The target is a universal stress protein from Halovivax.

Target sequence: MYEHLLVPTDGSETSTRAAEHAIALARSLDATVHALSVIEGSGQMQRDQLRNDPEAEARDAVEAVERAATAEDVPVTTTLAEGAPADAIHDRVATADADLIVMGTDNRTGVGRVLNPSVAEDVQEHSSIPVLTIPNPGE

Starting binder sequence: SRRIVIAADRGRLYAYLADGGVLELLNAFSTALRPDESEEERRRRVSRRLREAIEVLRILAEYEERERARRQ

This is the structural model for those sequences.
């Protein structure tokens, strides 16, 4: 039985949809949602983008998941991490004792991007726990 | 209307949705015998993990159906 669902989120529609599915699942299973966002240094951040705040963006992303989970009476934690996203995900699996990762994909066929193509591939290839991928709805 | 297609390789399960989307549960279980695990213990573990994975996909397929209906 799954009890701790790790939900990486970057605030995108794709990751938000994945979080909504994780919350629905956690409610049915009496599980806890662990929202994780990674504060990344991007090329934009290295070049000083006006009004761009990666820590605030990451915080907003996990707080959105927290609000949605709380509205459904689902226990939730939020975590911000720095560094490489795949490493942060694997580290949080250990610290939260997670038993399922829930991620979104950018296409309906099940193969495609999740948050970032290289992150999704790394998580899927190297995960010691199940990974649930949530499709992007068609038109 | 909904179908779950279970792939026996490497613990992968799929649920095909009415709109053509695919819910995919990767790495749901291993069929390999673990150190200090008997064949009977392995069979129980694999059976349990499979039932758990099917339940996850069933819950989410029902959720997807409700969400699609709400949008219409």
């Amino acid at each position: 039985m799954y009890e701790h669902l790790l939900v990486p989120t970057d605030g995108s529609e794709t990751s938000t949809r994945a979080a909504e599915h994780a919350i629905a699942l956690a409610r049915s299973l009496d599980a806890t949602v662990h929202a994780l966002s990674v504060i990344e240094g991007s090329g934009q951040m290295q070049r000083d983008q006006l009004r761009n705040d990666p820590e605030a963006e990451a915080r907003d992303a996990v707080e959105a998941v927290e609000r949605a989970a709380t509205a459904e009476d689902v226990p939730v934690t939020t975590t911000l991490a720095e560094g490489a996203p795949a490493d942060a995900i694997h580290d949080r699996v250990a610290t939260a004792d997670a038993d399922l990762i829930v991620m979104g994909t950018d296409n309906r066929t099940g193969v495609g991007r999740v948050l970032n193509p290289s992150v999704a591939e790394d998580v899927q290839e190297h995960s010691s726990i199940p990974v649930l991928t949530i499709p992007n709805p068609g038109e | 209307s909904r179908r779950i297609v279970i792939a026996a390789d490497r613990g992968r399960l799929y649920a095909y949705l009415a709109d053509g989307g695919v819910l995919e549960l990767l790495n749901a279980f291993s069929t390999a015998l673990r150190p200090d695990e008997s064949e009977e213990e392995r069979r129980r573990r694999v059976s349990r993990r499979l039932r758990e994975a099917i339940e996850v996909l069933r819950i989410l397929a029902e959720y997807e159906e409700r969400e699609r209906a709400r949008r219409q």

All structures and binding outcomes described here were computed, and none was measured.

## Variant 1: L25→M/E52→L

The starting design was the first template, the best design so far against which a variant was compared. Its L25, in the third strand, packed against target L132, while helix residue E52 touched target M1 and hydrogen-bonded to its backbone. With both changes, predicted affinity decreased. The methionine also reached target Y2 and P130, but the leucine lacked the hydrogen bond and binder L23 left target P135. Those losses may have outweighed the added packing.

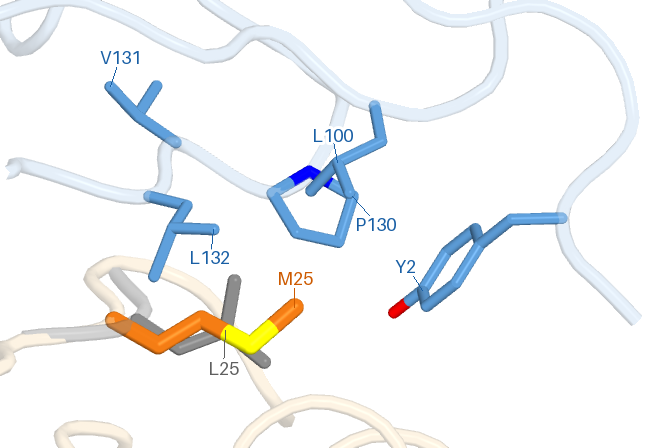
L25→M beside target Y2, P130 and L132, with the old side chain gray, the new one orange and target residues blue. Only one of the repeated predictions is pictured each time, with dashes for its possible hydrogen bonds; the text counts only contacts that most of the models share.

## Variant 2: D19→Q/R49→V

Binder D19, in the second strand, made a backbone hydrogen bond to target R108, and helix residue R49 only grazed target Y2 and P130. Predicted binding was greatly reduced. No reliable pose emerged, and the modest original contacts do not explain so large a loss.

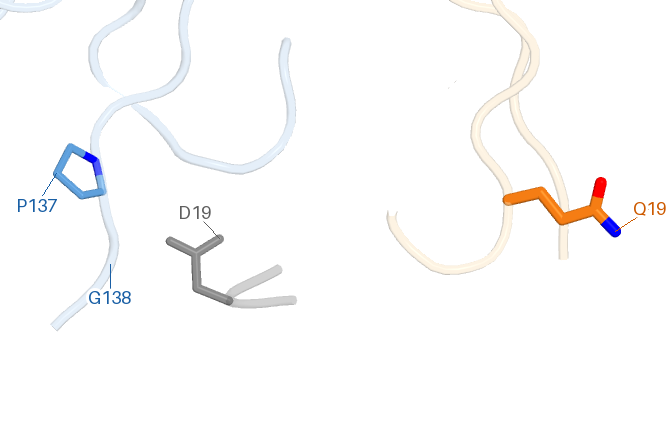
D19→Q laid onto the template's pose, near target P137 and G138.

## Variant 3: I59→F

In the binder helix, I59 rested against target helix residues L25, S28 and L29. The variant was predicted to bind more weakly. Phenylalanine traded target L29 for A24, and the binder shifted, with its V22 replacing E24 as the backbone partner of target T133. The ring was probably too bulky to fit without moving the binder.

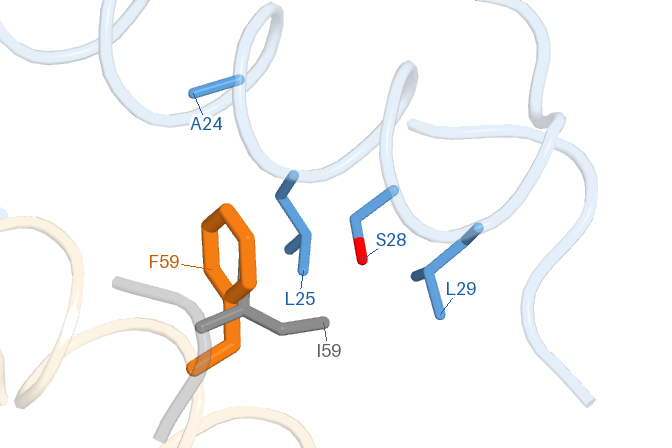
I59→F with target A24, L25, S28 and L29.

## Variant 4: L25→G/E55→R

Binder L25 lay against target L132, whereas helix residue E55 had no consistent partner. Predicted affinity increased, and this variant became the template. R55 packed against target M1, and G25 made only slight contact.

The binder strand had slid by two residues. Originally its E24 and L26 paired through the backbone with target T133 and V131; now L26 and A28 did. Binder R12 gained a hydrogen bond to the backbone of target Q124, while the bonds to target R108 disappeared. Removing the leucine may have allowed this new register, but neither change was tested alone.

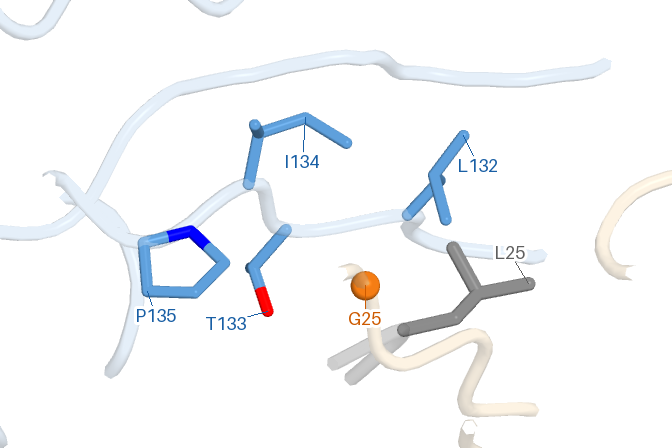
L25→G near target L132 to P135, with the earlier binder laid onto the new pose.

## Variant 5: G25→M/L26→N

Binder G25 skimmed target L132 to P135, and L26 paired with the backbone of target T133. The variant scored below the template. M25 packed on target Y2 and P130, and N26 hydrogen-bonded to target Q124 and V131. The strand had returned to its original register, and the new contacts apparently did not make up for losing those of binder R12, A28 and F29.

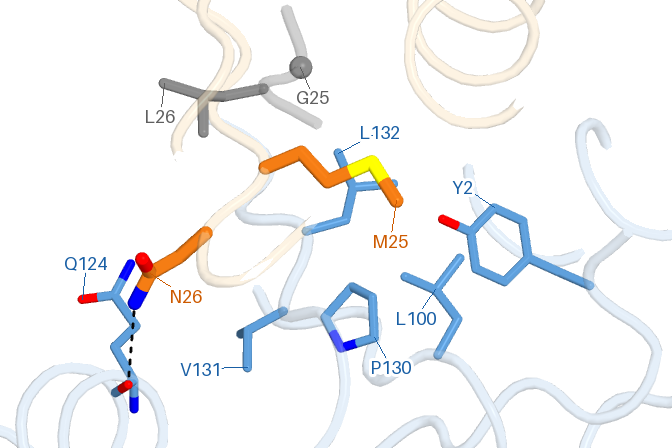
G25→M/L26→N near target Y2, Q124, P130 and V131, with the template laid onto the new pose.

## Variant 6: F29→R

F29, on the binder's pairing strand, lay against target P130. Arginine here reduced predicted binding. It touched target S128 and hydrogen-bonded to the backbone of target H126, but the pose moved and binder L26 and A28 lost their backbone pairing. A nonpolar contact with the proline probably helped hold the strand in place.

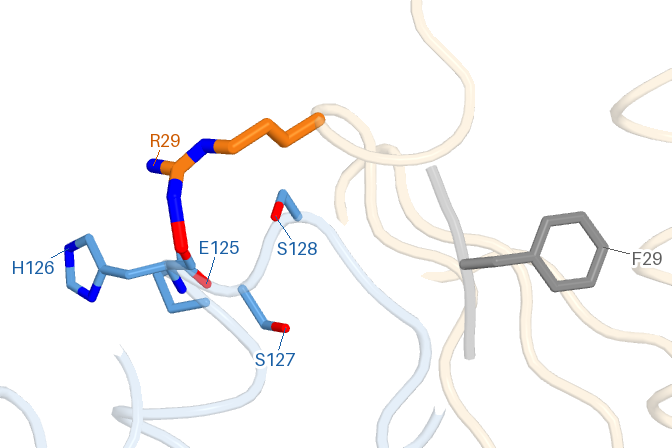
F29→R near target E125 to S128, with the template laid onto the new pose.

## Variant 7: G25→D/V56→A

Binder G25 lay lightly along the target strand, and helix residue V56 packed against target Y2 and L25. Predicted affinity decreased sharply, and no dependable pose was found. A carboxylate near target L132 and I134 could be costly to bury, and alanine would fill less of the valine's space. Either could have been responsible.

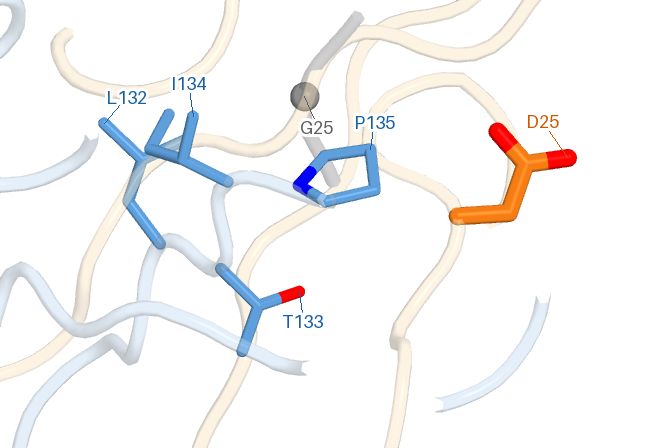
G25→D laid onto the template's pose, beside target L132 to P135.

## Variant 8: G25→L/L26→V

Binder G25 had little contact with the target, and L26 was the backbone partner of target T133. Predicted binding was essentially unchanged, and the template was kept. The original register returned, with L25 against target P130 and L132, and V26 against target Q124 and V131. Glycine was therefore not indispensable: with suitable nonpolar residues, the earlier register could apparently do about as well.

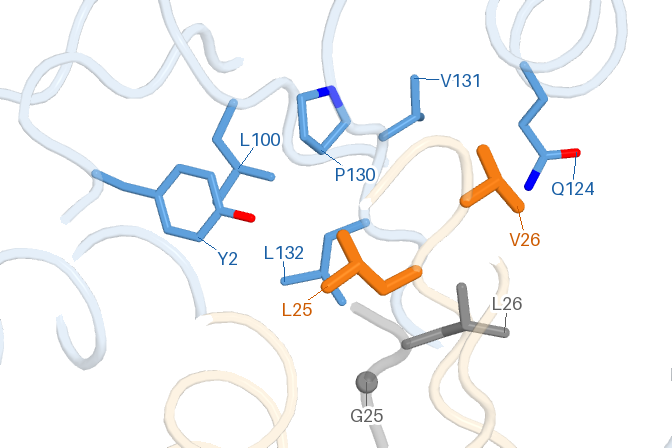
G25→L/L26→V near target Q124 and P130 to L132, with the template laid onto the new pose.

## Variant 9: I59→R

Binder I59 still sat against target L25, S28 and L29. This variant was predicted to bind far more weakly and could not be placed with confidence. A charged group between two target leucines would probably shed water without finding a partner. Together with the phenylalanine result, this suggested a site suited to a medium-sized aliphatic side chain.

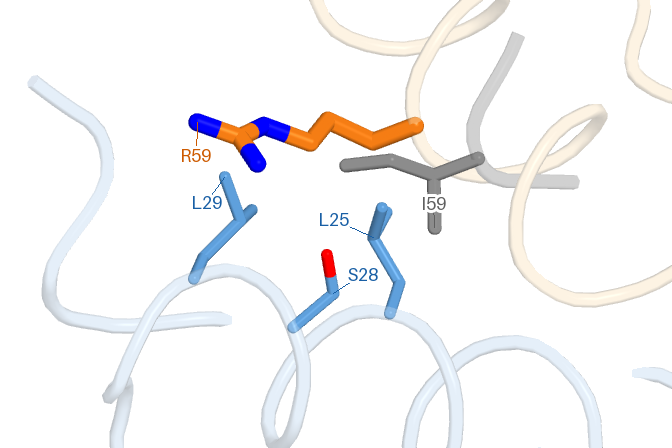
I59→R with target L25, S28 and L29.

## Variant 10: R49→A/L60→A

In the binder helix, R49 now packed on target P130 and hydrogen-bonded to the backbone of target S128, while L60 touched target H21 and L132. The double change scored far below the template. A49 had no lasting contact, A60 only brushed target H21, and the strand slipped out of register. Shortening both side chains probably removed support for the pose, though their shares could not be separated.

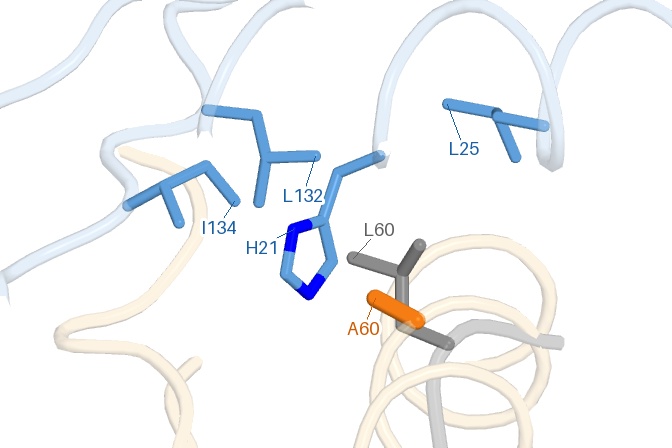
L60→A with target H21, L25, L132 and I134.

## Variant 11: V56→W/L60→H

One helical turn apart, binder V56 covered target Y2 and L25, and L60 covered target H21 and L132. Predicted binding fell steeply, leaving no credible pose. Tryptophan may have overfilled the valine's site, or histidine may have been too polar to replace the leucine.

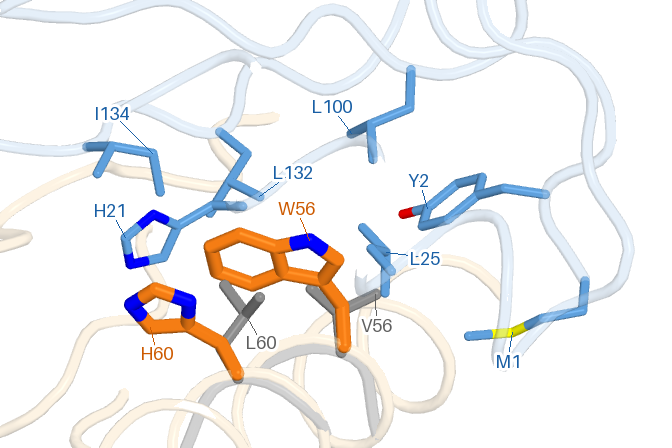
V56→W/L60→H laid onto the template's pose, near target Y2, H21, L25 and L132.

## Variant 12: E24→L/A28→R

On the binder strand, E24 formed a salt bridge with target R17, and A28 paired with the backbone of target V131. The variant was predicted to bind more tightly and became the template. R28 kept the pairing, packed against target Q124 and formed a salt bridge with target E125. L24 only grazed target I134 and P135, and binder R12 lost its bond to Q124. The longer reach of arginine offered a plausible explanation, although the leucine may also have contributed.

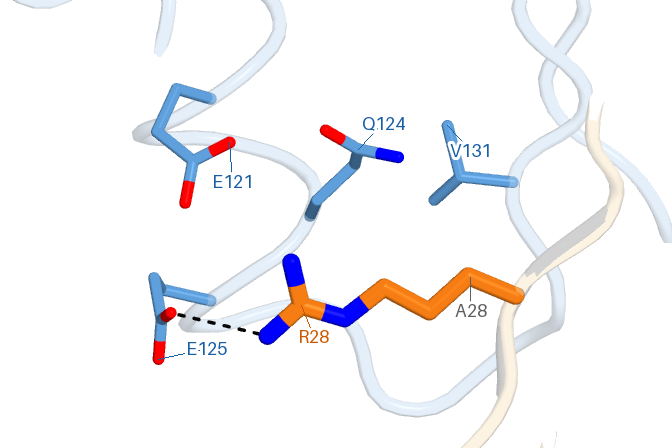
A28→R with target E121, Q124, E125 and V131.

## Variant 13: R28→L/Y63→D

Binder R28 engaged target Q124, E125 and V131, while helix residue Y63 lay against target H21 and A24. Predicted affinity decreased. L28 retained only the backbone pairing, and D63 scarcely reached target A24. Packing was lost at both sites, so either change could account for the decline.

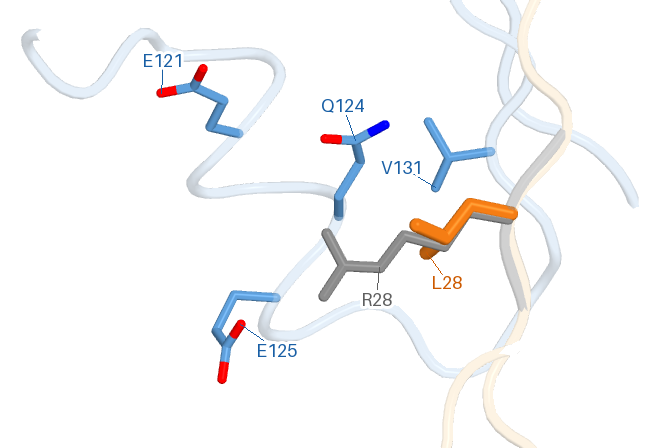
R28→L with target E121, Q124, E125 and V131.

## Variant 14: L26→I/E52→Q

Binder L26 hydrogen-bonded through its backbone to target T133, and E52 packed against target M1 and Y2. The variant scored about level with the template, which was retained. Both new residues reproduced these contacts, suggesting that neither the branching of the leucine nor the charge of the glutamate mattered much.

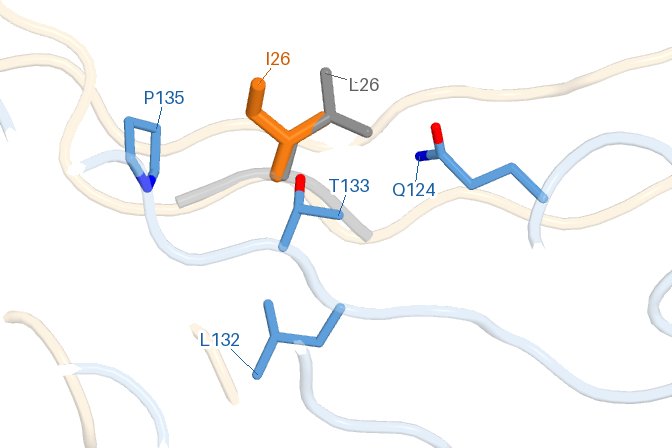
L26→I with target Q124, L132, T133 and P135.

## Variant 15: N27→I

Binder N27, on the pairing strand, made only glancing contact with target Y2, L100 and P130 to L132. Predicted binding improved, and the change was carried into the template. Isoleucine packed against target L132. It probably suited these largely nonpolar surroundings better than an amide did, and its β-branched side chain also favors a strand conformation.

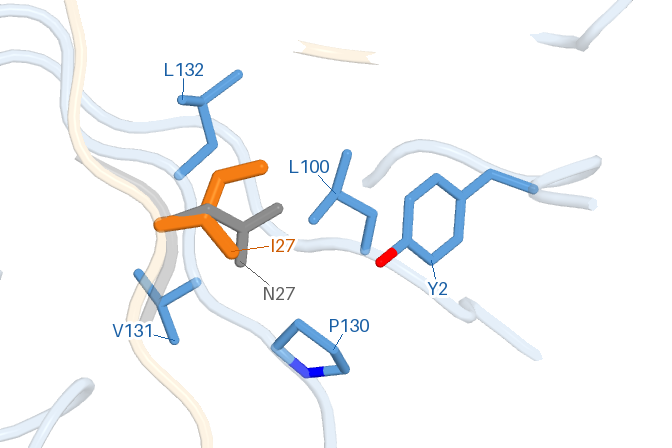
N27→I with target Y2, L100, P130, V131 and L132.

## Variant 16: R28→E/F29→M

Binder R28 packed on target Q124 and formed a salt bridge with target E125, and F29 covered target P130. Despite the charge reversal, predicted affinity hardly moved, and the template stayed. E28 packed on and hydrogen-bonded to Q124, while M29 kept the proline contact. The salt bridges from binder R28 and R12 to E125 were gone, so they were either of little value or offset by new hydrogen bonds.

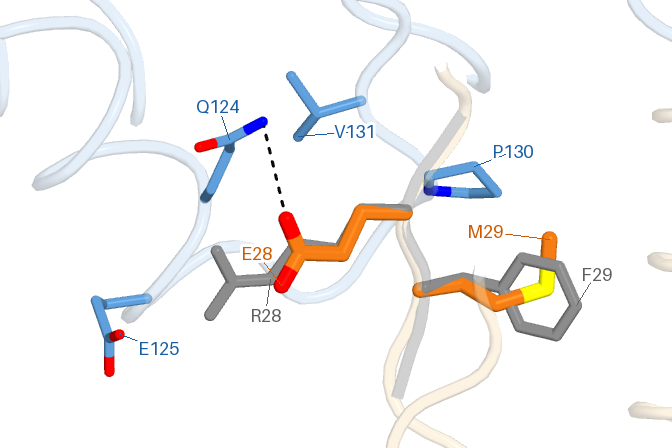
R28→E/F29→M with target Q124, E125, P130 and V131.

## Variant 17: E52→G/R55→K

In the binder helix, E52 touched target M1 and Y2, and R55 touched M1. Predicted binding remained about the same, and neither change was adopted. G52 barely reached Y2, K55 packed on target L29 instead, and binder L60 gained contact with target L25. Packing on the target's N-terminus thus seemed replaceable.

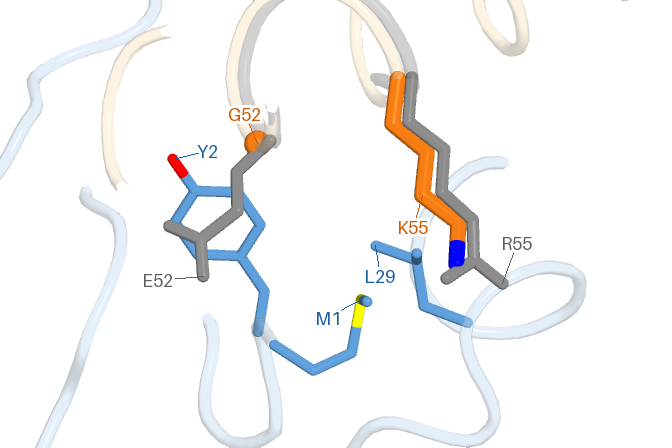
E52→G/R55→K with target M1, Y2 and L29.

## Variant 18: G25→K

Binder G25 lay close to target L132 to P135 with little direct contact. The lysine variant scored below the template. It packed against target H21 and I134, but brought its positive charge near target R17, and binder L26 lost one hydrogen bond to target T133. Repulsion and disturbed pairing probably outweighed the added contact.

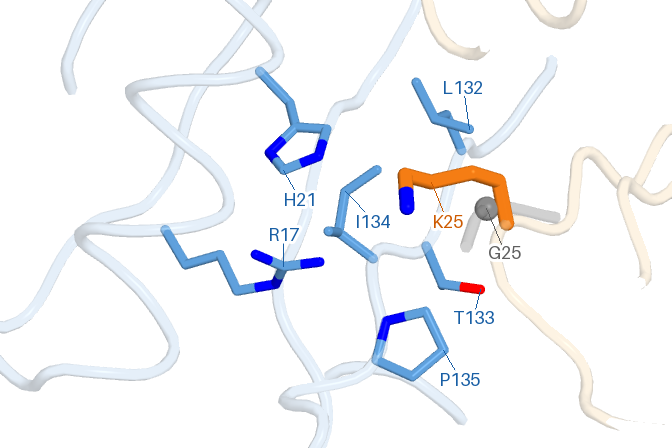
G25→K with target R17, H21 and L132 to P135.

## Variant 19: R28→Y

Binder R28 contacted target Q124 and E125 and paired with target V131. With tyrosine, predicted affinity was little changed, and the template was kept. Y28 preserved the Q124 packing and backbone pairing, although neither it nor binder R12 formed a salt bridge with E125. Arginine, glutamate and tyrosine all reached Q124, which suggested that this contact mattered more than charge.

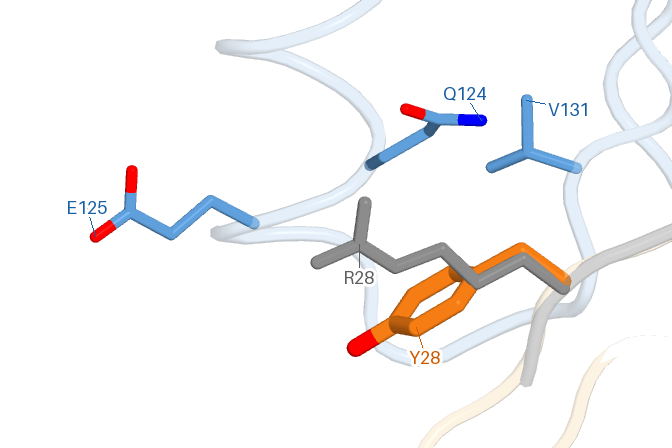
R28→Y with target Q124, E125 and V131.

## What the predictions favor

The best design was variant 15, which carried E24→L/L25→G/N27→I/A28→R/E55→R. It had a confidently modelled interface and was predicted to bind far more tightly than the starting design.

Final binder sequence: SRRIVIAADRGRLYAYLADGGVLLGLIRFSTALRPDESEEERRRRVSRRLREAIRVLRILAEYEERERARRQ

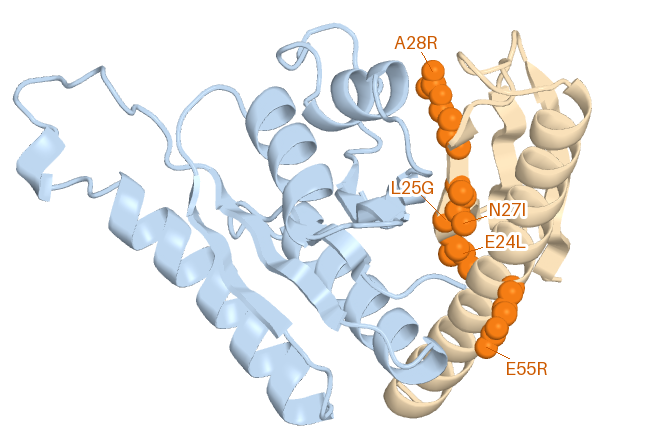
The final complex, with the target pale blue, the binder pale orange and side chains that differ from the start shown as orange spheres.

The predictions favor a binder strand paired with the target's edge strand, with the backbones of binder positions 26 and 28 bonded to target T133 and V131. Along it, they favor isoleucine at 27 against target L132, phenylalanine or methionine at 29 against target P130, and a side chain at 28 that reaches target Q124, with no need for positive charge. Glycine at 25 suited this register, while leucine there, with valine at 26, did about as well in the original one.

On the binder helix, they favor medium-sized aliphatic residues, V56, I59 and L60, over the patch formed by target Y2, H21, L25, L29 and L132. Binder R49 and Y63 appear worth keeping, though they, like V56 and L60, were changed only in pairs. Positions 52 and 55 were more tolerant. The predictions disfavor charged residues at binder positions 25, 29 and 59, an aromatic ring at 59, and markedly smaller, larger or more polar side chains at 56 and 60.